Engineer: The target is the ribosomal silencing factor RsfS from Betaproteobacteria: MGPEKLAKIAVAALEDVKGRDIRAFNVRKMTALFDKVIIASGDSNRQVRALANNVCEEVRKAGGKVYSTEGGQAGEWVLVDLGAVVVHVMQPAVRQYYNLEEIWGTPQRPAPRKSPVRKTAASGTGTAARRKAR

The starting design is a 64-residue minibinder: HHLMTSMVANFFIIKVYSYISDNDFTREEKEEILSEAKEHLEENKASRTLMILWLAAAEVALNQ

A model of the two together, with the target as the first chain:
């Protein structure tokens, strides 16, 4: 299943359980290890768990694979690994405090080309080489 | 012995990323910091998924 379809299924599953502030990020320019990160909020540990469980259920129904679900016991932050798509479900306070979106969501200077000569941070546009290390 | 919980591991990954991002390290210094952080995750038996997230965050940090 392609990453766009997989992400659409995950977002719809989050919406079905009233997930809030659902953000999807295309991270293909930033890393070769996966294609999309989805971040969503639930207002309670119960809703966070329900959101994550529904993502898993709907992805499996559509023929996708759920590689892991982590962090579900406390219900403050649950990580769902769908392979090409990674989903984080978090309570709002946890989401704000850790600012996970800093990694994936803020426009960054482009990844350097795989040139061995670049040693310092620089502004510009580029694409990281894609690798599926599994 | 003890497996690192996913919440602890995610927090650690974000803290290392922020540390590198908030400072003007050379690539060589970043690589050393990231290598030490990777060893910490491995010693505490971070899951495969968390190691993949670590590798992705490290790639982003090196390319800043």
């Amino acid at each position: 299943m392609g990453p766009e379809k997989l992400a659409k299924i995950a977002v719809a599953a989050l919406e079905d359980v009233k997930g809030r502030d659902i953000r999807a990020f295309n991270v293909r320019k930033m890393t070769a290890l996966f294609d999309k990160v989805i971040i969503a909020s639930g207002d309670s540990n119960r809703q966070v768990r329900a959101l994550a469980n529904n993502v898993c259920e709907e992805v499996r129904k559509a023929g996708g694979k759920v590689y892991s679900t982590e962090g579900g016991q406390a219900g403050e932050w649950v990580l769902v690994d769908l392979g090409a798509v990674v989903v984080h479900v978090m309570q709002p306070a946890v989401r704000q405090y850790y600012n996970l979106e800093e990694i994936w969501g803020t426009p960054q200077r482009p990844a350097p080309r795989k040139s061995p000569v670049r040693k310092t941070a620089a502004s510009g546009t580029g694409t990281a080489a894609r690798r599926k290390a599994r | 012995h003890h497996l690192m919980t996913s919440m602890v591991a995610n927090f650690f990954i974000i803290k290392v990323y922020s540390y590198i991002s908030d400072n003007d390290f050379t690539r060589e210094e970043k690589e050393e910091i990231l290598s030490e952080a990777k060893e910490h995750l491995e010693e505490n038996k971070a899951s495969r998924t968390l190691m993949i997230l670590w590798l992705a965050a490290a790639e982003v940090a090196l390319n800043q």

How does it sit?

Analyst: All structures and outcomes here are computed, not measured by experiment. The binder lies against the target with its first and third helices. On helix 1, Asn10 meets target Trp77, Phe11 and Ile14 meet target Tyr98, and Tyr17 rests on target Glu102 and Ile103. Helix 3 runs from the target's strand residues Ser68, Leu79 and Asp81 to its loop spanning Met30 to Phe34. The best design so far serves as the baseline for each comparison.

Engineer: Should changing binder alanine 56 to leucine give worse binding than the start?

Analyst: Yes, it is predicted to bind worse. Ala56, on helix 3, nestles among target Thr31, Leu33, Phe34 and Trp104. With leucine, the binder cannot be placed reliably, so there are no new contacts to read. The likely explanation is that a space suited to a methyl group cannot take a branched side chain.

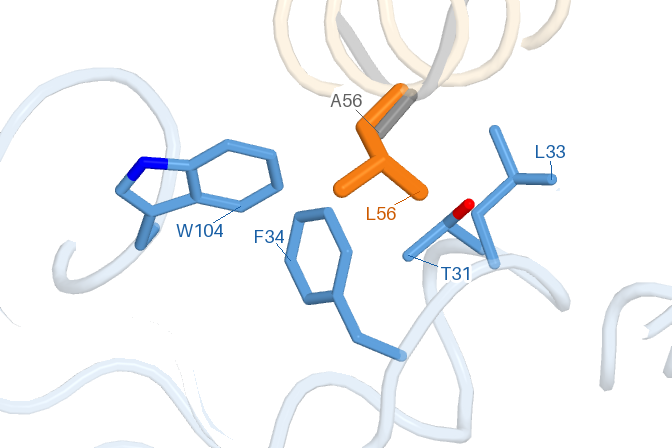
Alanine 56 to leucine on the earlier pose, with the old side chain gray, the new one orange, and target Thr31, Leu33, Phe34 and Trp104 blue. Throughout, dashed lines are the polar contacts of just the one model drawn; the text follows the consensus of the predictions, so the two can differ.

Engineer: Is methionine 7 to tyrosine expected to keep, gain or lose binding?

Analyst: It is expected to keep it. Met7, on helix 1, only grazes target Glu76 and Tyr98. In a shifted pose, tyrosine lies against target Trp77 and Tyr98 and hydrogen bonds to the latter. The added contact brings no clear advantage, so methionine stays.

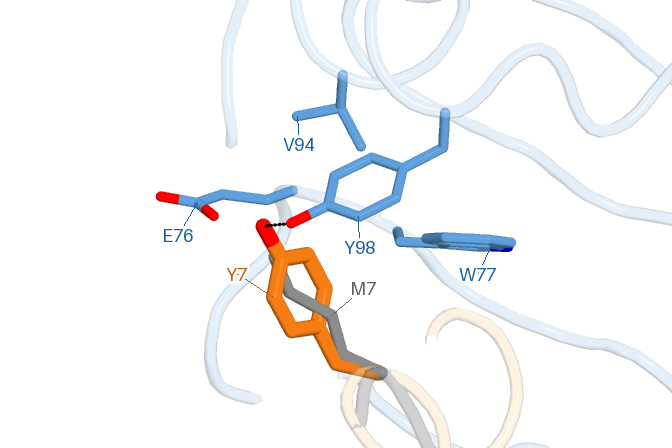
Methionine 7 to tyrosine, with the old binder laid onto the new pose, near target Glu76, Trp77, Val94 and Tyr98.

Engineer: What happens to binding if I change glutamate 59 to leucine?

Analyst: Predicted binding decreases. Glu59, on helix 3, touches target Thr31 and hydrogen bonds to it. A leucine side chain cannot make that bond, and the design has no dependable pose, which suggests that the polar contact helps secure this end of the helix.

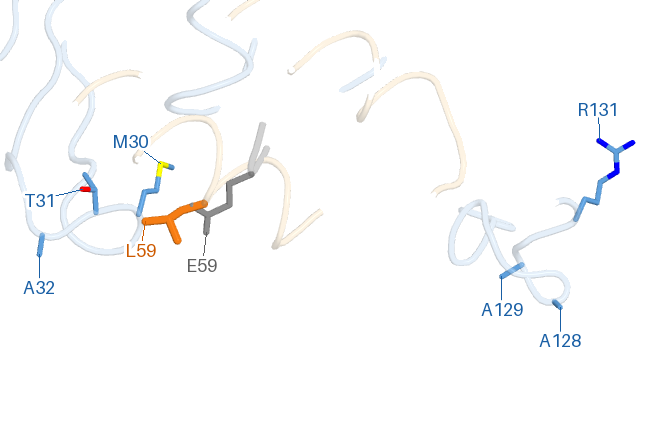
Glutamate 59 to leucine beside target Met30, Thr31 and Ala32.

Engineer: Briefly, what is the binding consequence of asparagine 63 to glutamate?

Analyst: Essentially none is predicted. The pose moves, but neither residue makes lasting contact with the target from this end of helix 3. The baseline is unchanged.

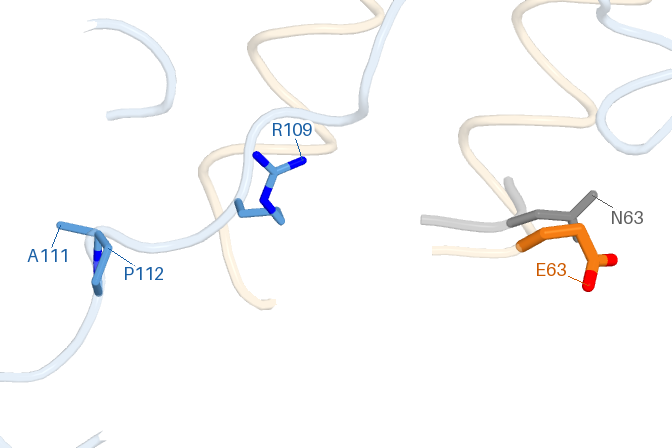
Asparagine 63 to glutamate, with target Arg109, Ala111 and Pro112.

Engineer: How does isoleucine 52 to tyrosine compare with the baseline?

Analyst: It probably underperforms. Ile52, on helix 3, leans against target Phe34, whereas the tyrosine design finds no convincing placement. A longer, rigid ring with a polar tip may fit poorly against this hydrophobic loop.

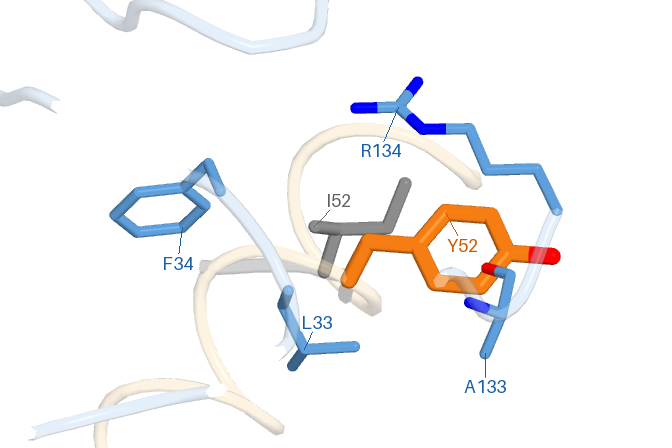
Isoleucine 52 to tyrosine on the earlier pose, near target Leu33 and Phe34.

Engineer: Should asparagine 10 to phenylalanine bind worse than the baseline?

Analyst: No, it is predicted to bind better. Asn10, on helix 1, contacts only target Trp77, while phenylalanine also reaches target His88 and Leu100. The pose shifts, bringing binder Phe11 against target Val94 and easing binder Leu53 away from target Phe34, Leu79 and Val86. An aromatic ring plausibly covers this largely nonpolar patch better than a small amide does. This design becomes the baseline.

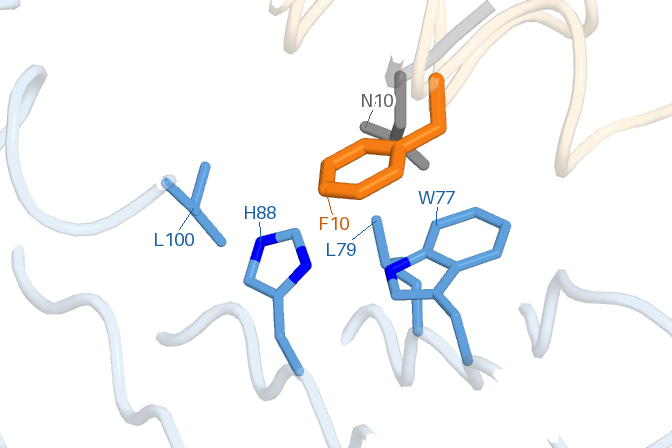
Asparagine 10 to phenylalanine among target Trp77, Leu79, His88 and Leu100.

Engineer: Does threonine 49 to tyrosine keep, gain or lose binding?

Analyst: It is expected to lose a great deal. In the baseline, Thr49 on helix 3 hydrogen bonds to target Ser68 and Asp81 and sits against target Glu70 and Asp81. Tyrosine leaves no trustworthy pose. It also carries a hydroxyl, but probably too far from the backbone to serve the same partners.

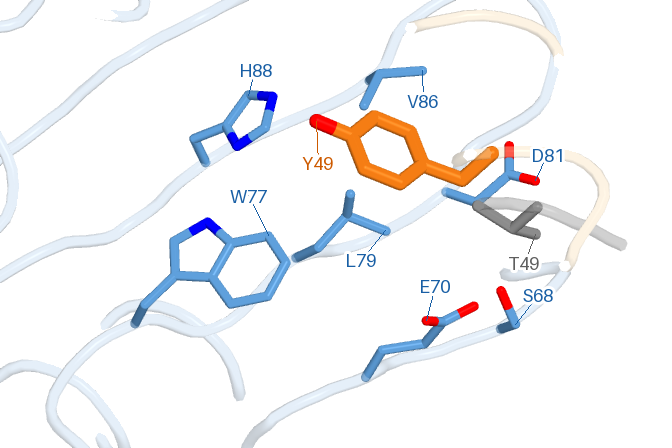
Threonine 49 to tyrosine, with target Ser68, Glu70, Leu79 and Asp81.

Engineer: What happens if I change serine 6 to glycine?

Analyst: Modelled binding decreases. Ser6, on helix 1, hydrogen bonds to target Glu70 and rests on target Trp77. Glycine hardly reaches either, although the altered pose brings binder Lys15 against target Tyr98. The missing hydroxyl is a likely cause, and glycine may also loosen the helix.

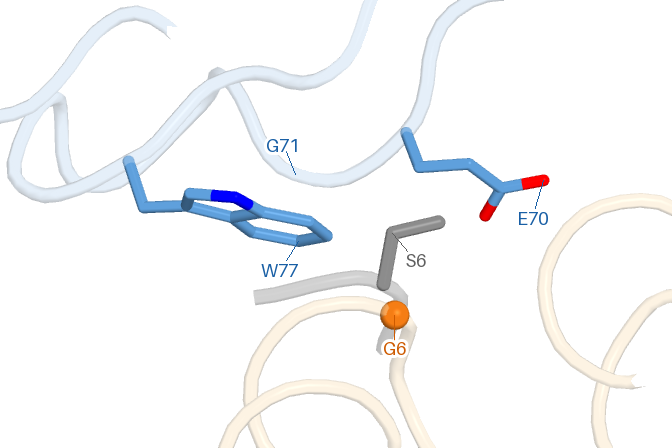
Serine 6 to glycine beside target Glu70, Gly71 and Trp77.

Engineer: Sum up the effect of valine 60 to leucine.

Analyst: A steep predicted decline. Val60, on helix 3, fits against target Met30 and Ile103, and with leucine the binder has no reliable placement. Both side chains are hydrophobic, so the trouble is probably leucine's extra length and different shape.

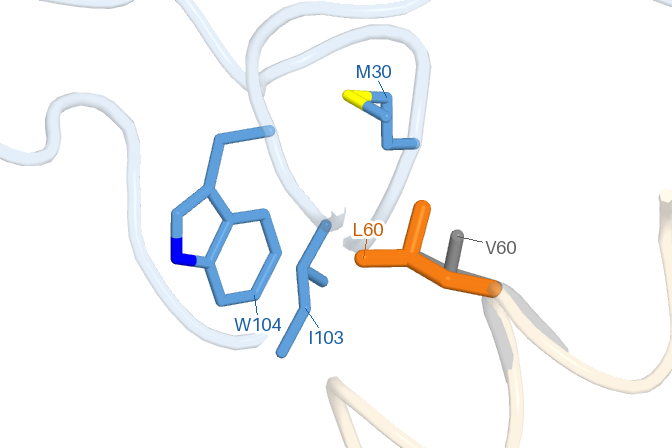
Valine 60 to leucine on the earlier pose, with target Met30, Ile103 and Trp104.

Engineer: Evaluate phenylalanine 11 to aspartate against the baseline.

Analyst: It probably outperforms it by a wide margin. Phe11, on helix 1, lies against target Val94 and Tyr98. Aspartate keeps contact with Tyr98 and adds a hydrogen bond to it. As the pose adjusts, binder Met7 and Phe10 also settle against that tyrosine, though Phe10 leaves target His88. A short hydrogen bond acceptor may suit the tyrosine's hydroxyl while letting its neighbors close around the ring. Asp11 joins Phe10 in the baseline.

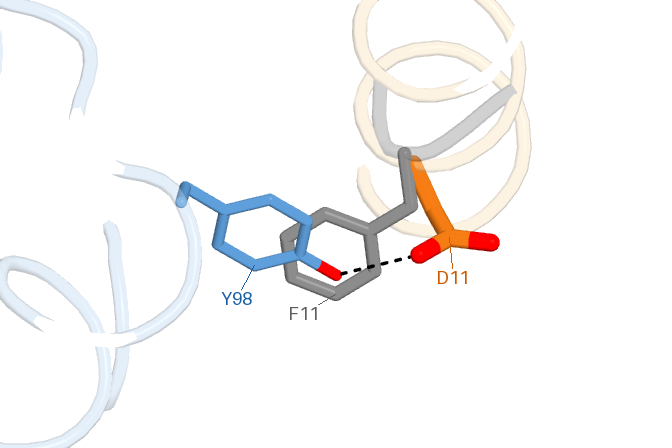
Phenylalanine 11 to aspartate beside target Tyr98, with the old binder laid onto the new pose.

Engineer: Should tryptophan 54 to phenylalanine bind worse than that design?

Analyst: No, it is expected to bind better. The pose changes, but neither ring at this helix 3 position touches the target consistently, so the contacts do not explain the gain. Phe54 is carried forward with Phe10 and Asp11.

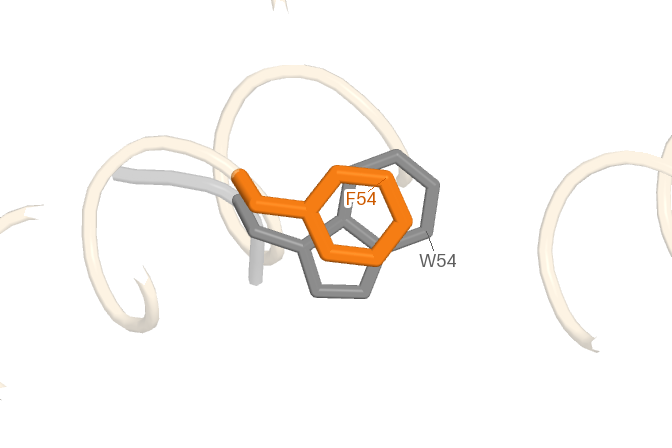
Tryptophan 54 to phenylalanine, with no target residue close enough to be drawn.

Engineer: Is serine 6 to leucine likely to keep, gain or lose binding?

Analyst: It is predicted to lose heavily. Leucine still touches target Glu70 and Trp77 and adds target Leu79, but it gives up serine's hydrogen bond to Glu70. The binder shifts, and its Leu53 regains target Phe34, Leu79 and Val86. Meanwhile, target Tyr98 loses its contact with binder Phe10 and its bond to binder Asp11, and binder Thr49 leaves target Glu70. Since glycine also does worse, a small hydrogen bonding side chain seems to matter here.

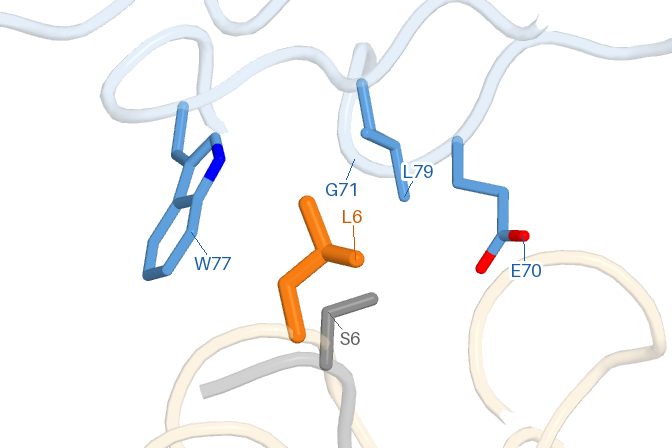
Serine 6 to leucine, with the old binder laid onto the new pose, near target Glu70, Gly71, Trp77 and Leu79.

Engineer: What does aspartate 24 to valine do to binding?

Analyst: Predicted binding stays put. This position is in a binder loop, where neither side chain holds a contact with the target. Aspartate remains.

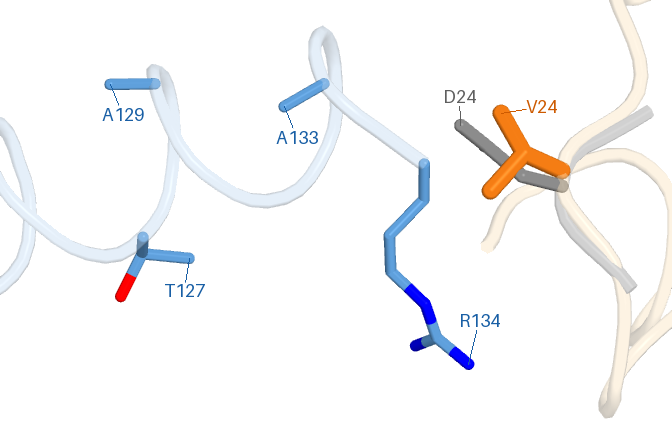
Aspartate 24 to valine, with target Thr127, Ala129, Ala133 and Arg134.

Engineer: What follows from phenylalanine 10 to tryptophan?

Analyst: A large computed decline. Binder Phe10 now contacts target Trp77, Tyr98 and Leu100, and tryptophan trades Tyr98 for target His88. Binder Asp11 loses its bond to Tyr98, and binder Ser6 and Thr49 no longer press against target Glu70. New contacts from binder Met7 to target Glu76, and from binder Leu53 to target Phe34 and Leu79, do not compensate. The site appears to favor a ring over asparagine, but only up to a certain size.

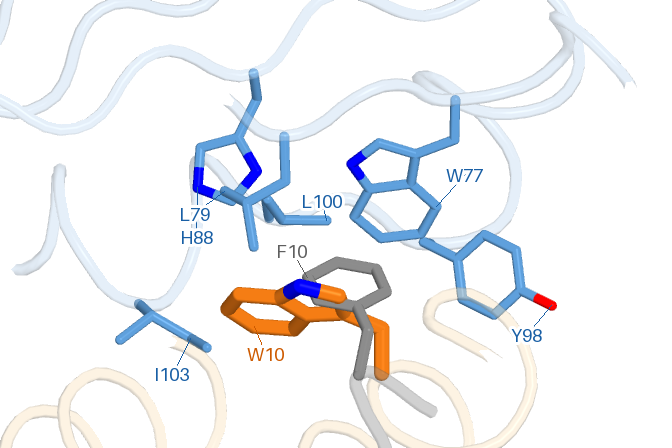
Phenylalanine 10 to tryptophan among target Trp77, His88, Tyr98 and Leu100.

Engineer: How does aspartate 11 to tryptophan measure up to the baseline?

Analyst: It probably falls far short. Tryptophan lies against target Tyr97 and Tyr98, and binder Ala57 gains contact with target Ile103, but the hydrogen bond to Tyr98 is gone. Both aromatic residues at position 11 rank well below aspartate, which suggests that a compact polar partner is worth more here than broad coverage.

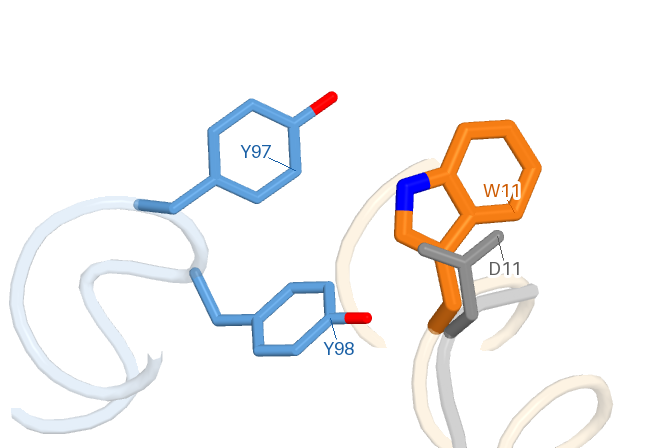
Aspartate 11 to tryptophan beside target Tyr97 and Tyr98.

Engineer: Should aspartate 22 to glutamine bind worse than the baseline?

Analyst: No, predicted binding is about the same. Asp22, on helix 1, sits near target Glu102, which is also negatively charged. Glutamine removes that pairing but forms no stable contact of its own. The repulsion presumably costs little, and aspartate stays.

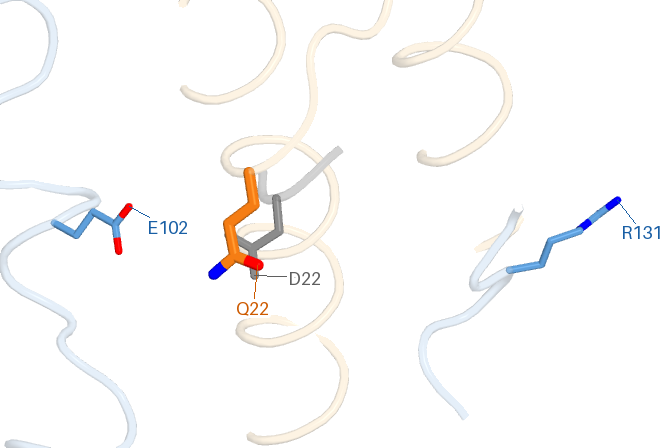
Aspartate 22 to glutamine, with target Glu102 and Arg131.

Engineer: Would leucine 55 to alanine keep, gain or lose binding?

Analyst: It is expected to keep it. Either residue at this helix 3 position merely brushes target Leu33. Binder Ala56 loses contact with target Trp104 at no evident cost, and the baseline stands.

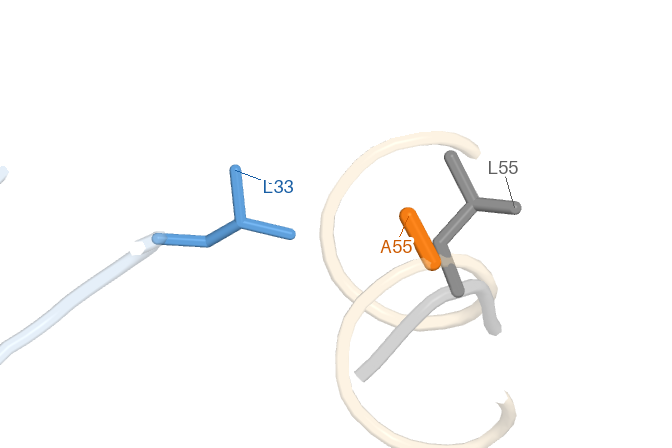
Leucine 55 to alanine beside target Leu33.

Engineer: What happens if I change leucine 53 to tyrosine?

Analyst: Modelled binding stays about level. Leu53, on helix 3, only skims target Leu79, His88 and Trp104. Tyrosine contacts these along with target Phe34 and Val86, and hydrogen bonds to His88 and Trp104. In the shifted pose, binder Phe10 gains target Met90, and binder Ala56 trades target Trp104 for Leu33. However, binder Thr49 loses target Leu79, and binder Val60 loses target Ile103. The gains and losses may cancel, and leucine is retained.

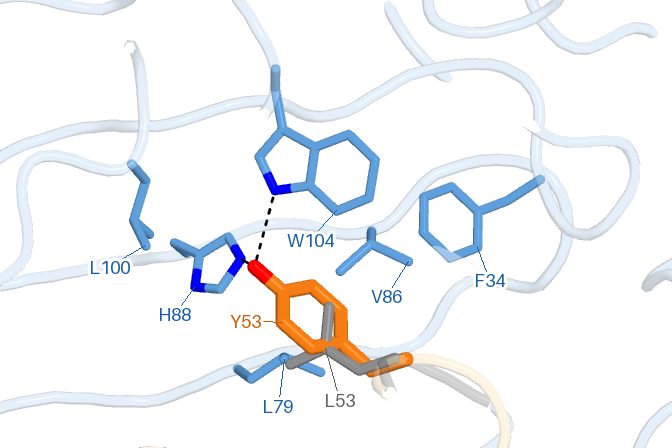
Leucine 53 to tyrosine, with the old binder laid onto the new pose, among target Phe34, Leu79, Val86, His88 and Trp104.

Engineer: Which design is best overall?

Analyst: The one combining asparagine 10 to phenylalanine, phenylalanine 11 to aspartate and tryptophan 54 to phenylalanine: HHLMTSMVAFDFIIKVYSYISDNDFTREEKEEILSEAKEHLEENKASRTLMILFLAAAEVALNQ

With these substitutions it is predicted to bind far better than the start, and its interface is modelled with confidence.

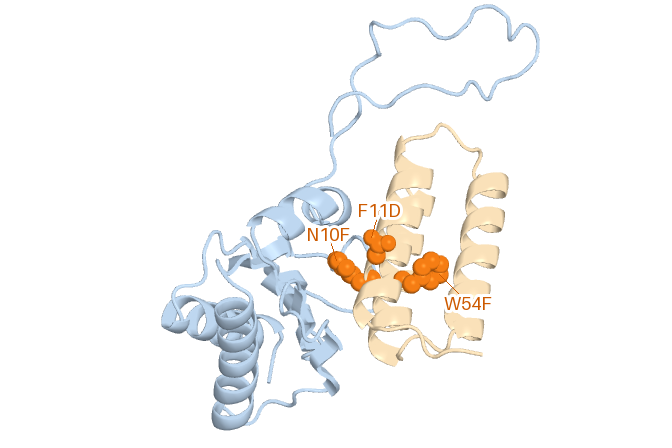
The whole final complex, with the target pale blue, the binder pale orange and the side chains that differ from the start as orange spheres.

Engineer: What does this target want from a binder?

Analyst: On helix 1, the predictions favor phenylalanine at position 10, against target Trp77, Tyr98 and Leu100, supported by small polar residues: Ser6 bonding to target Glu70, and Asp11 to target Tyr98. Binder Met7, Ile14 and Tyr17 complete that face.

On helix 3, they favor compact hydrophobic side chains, with Ile52, Ala56 and Val60 fitting the surface formed by target Met30 to Phe34, Ile103 and Trp104. Hydrogen bonds from binder Thr49 to target Asp81, and from binder Glu59 to target Thr31, appear to steady the helix. Phenylalanine is preferred to tryptophan at 54 for reasons the contacts do not show, while the substitutions at binder positions 7, 22, 24, 53, 55 and 63 make little difference.

The predictions argue against extra bulk at binder positions 49, 52, 56 and 60, tryptophan at 10, and giving up the hydrogen bonds at 6, 11 and 59. They favor side chains matched in size and polarity to their site over ones that simply touch more of the target.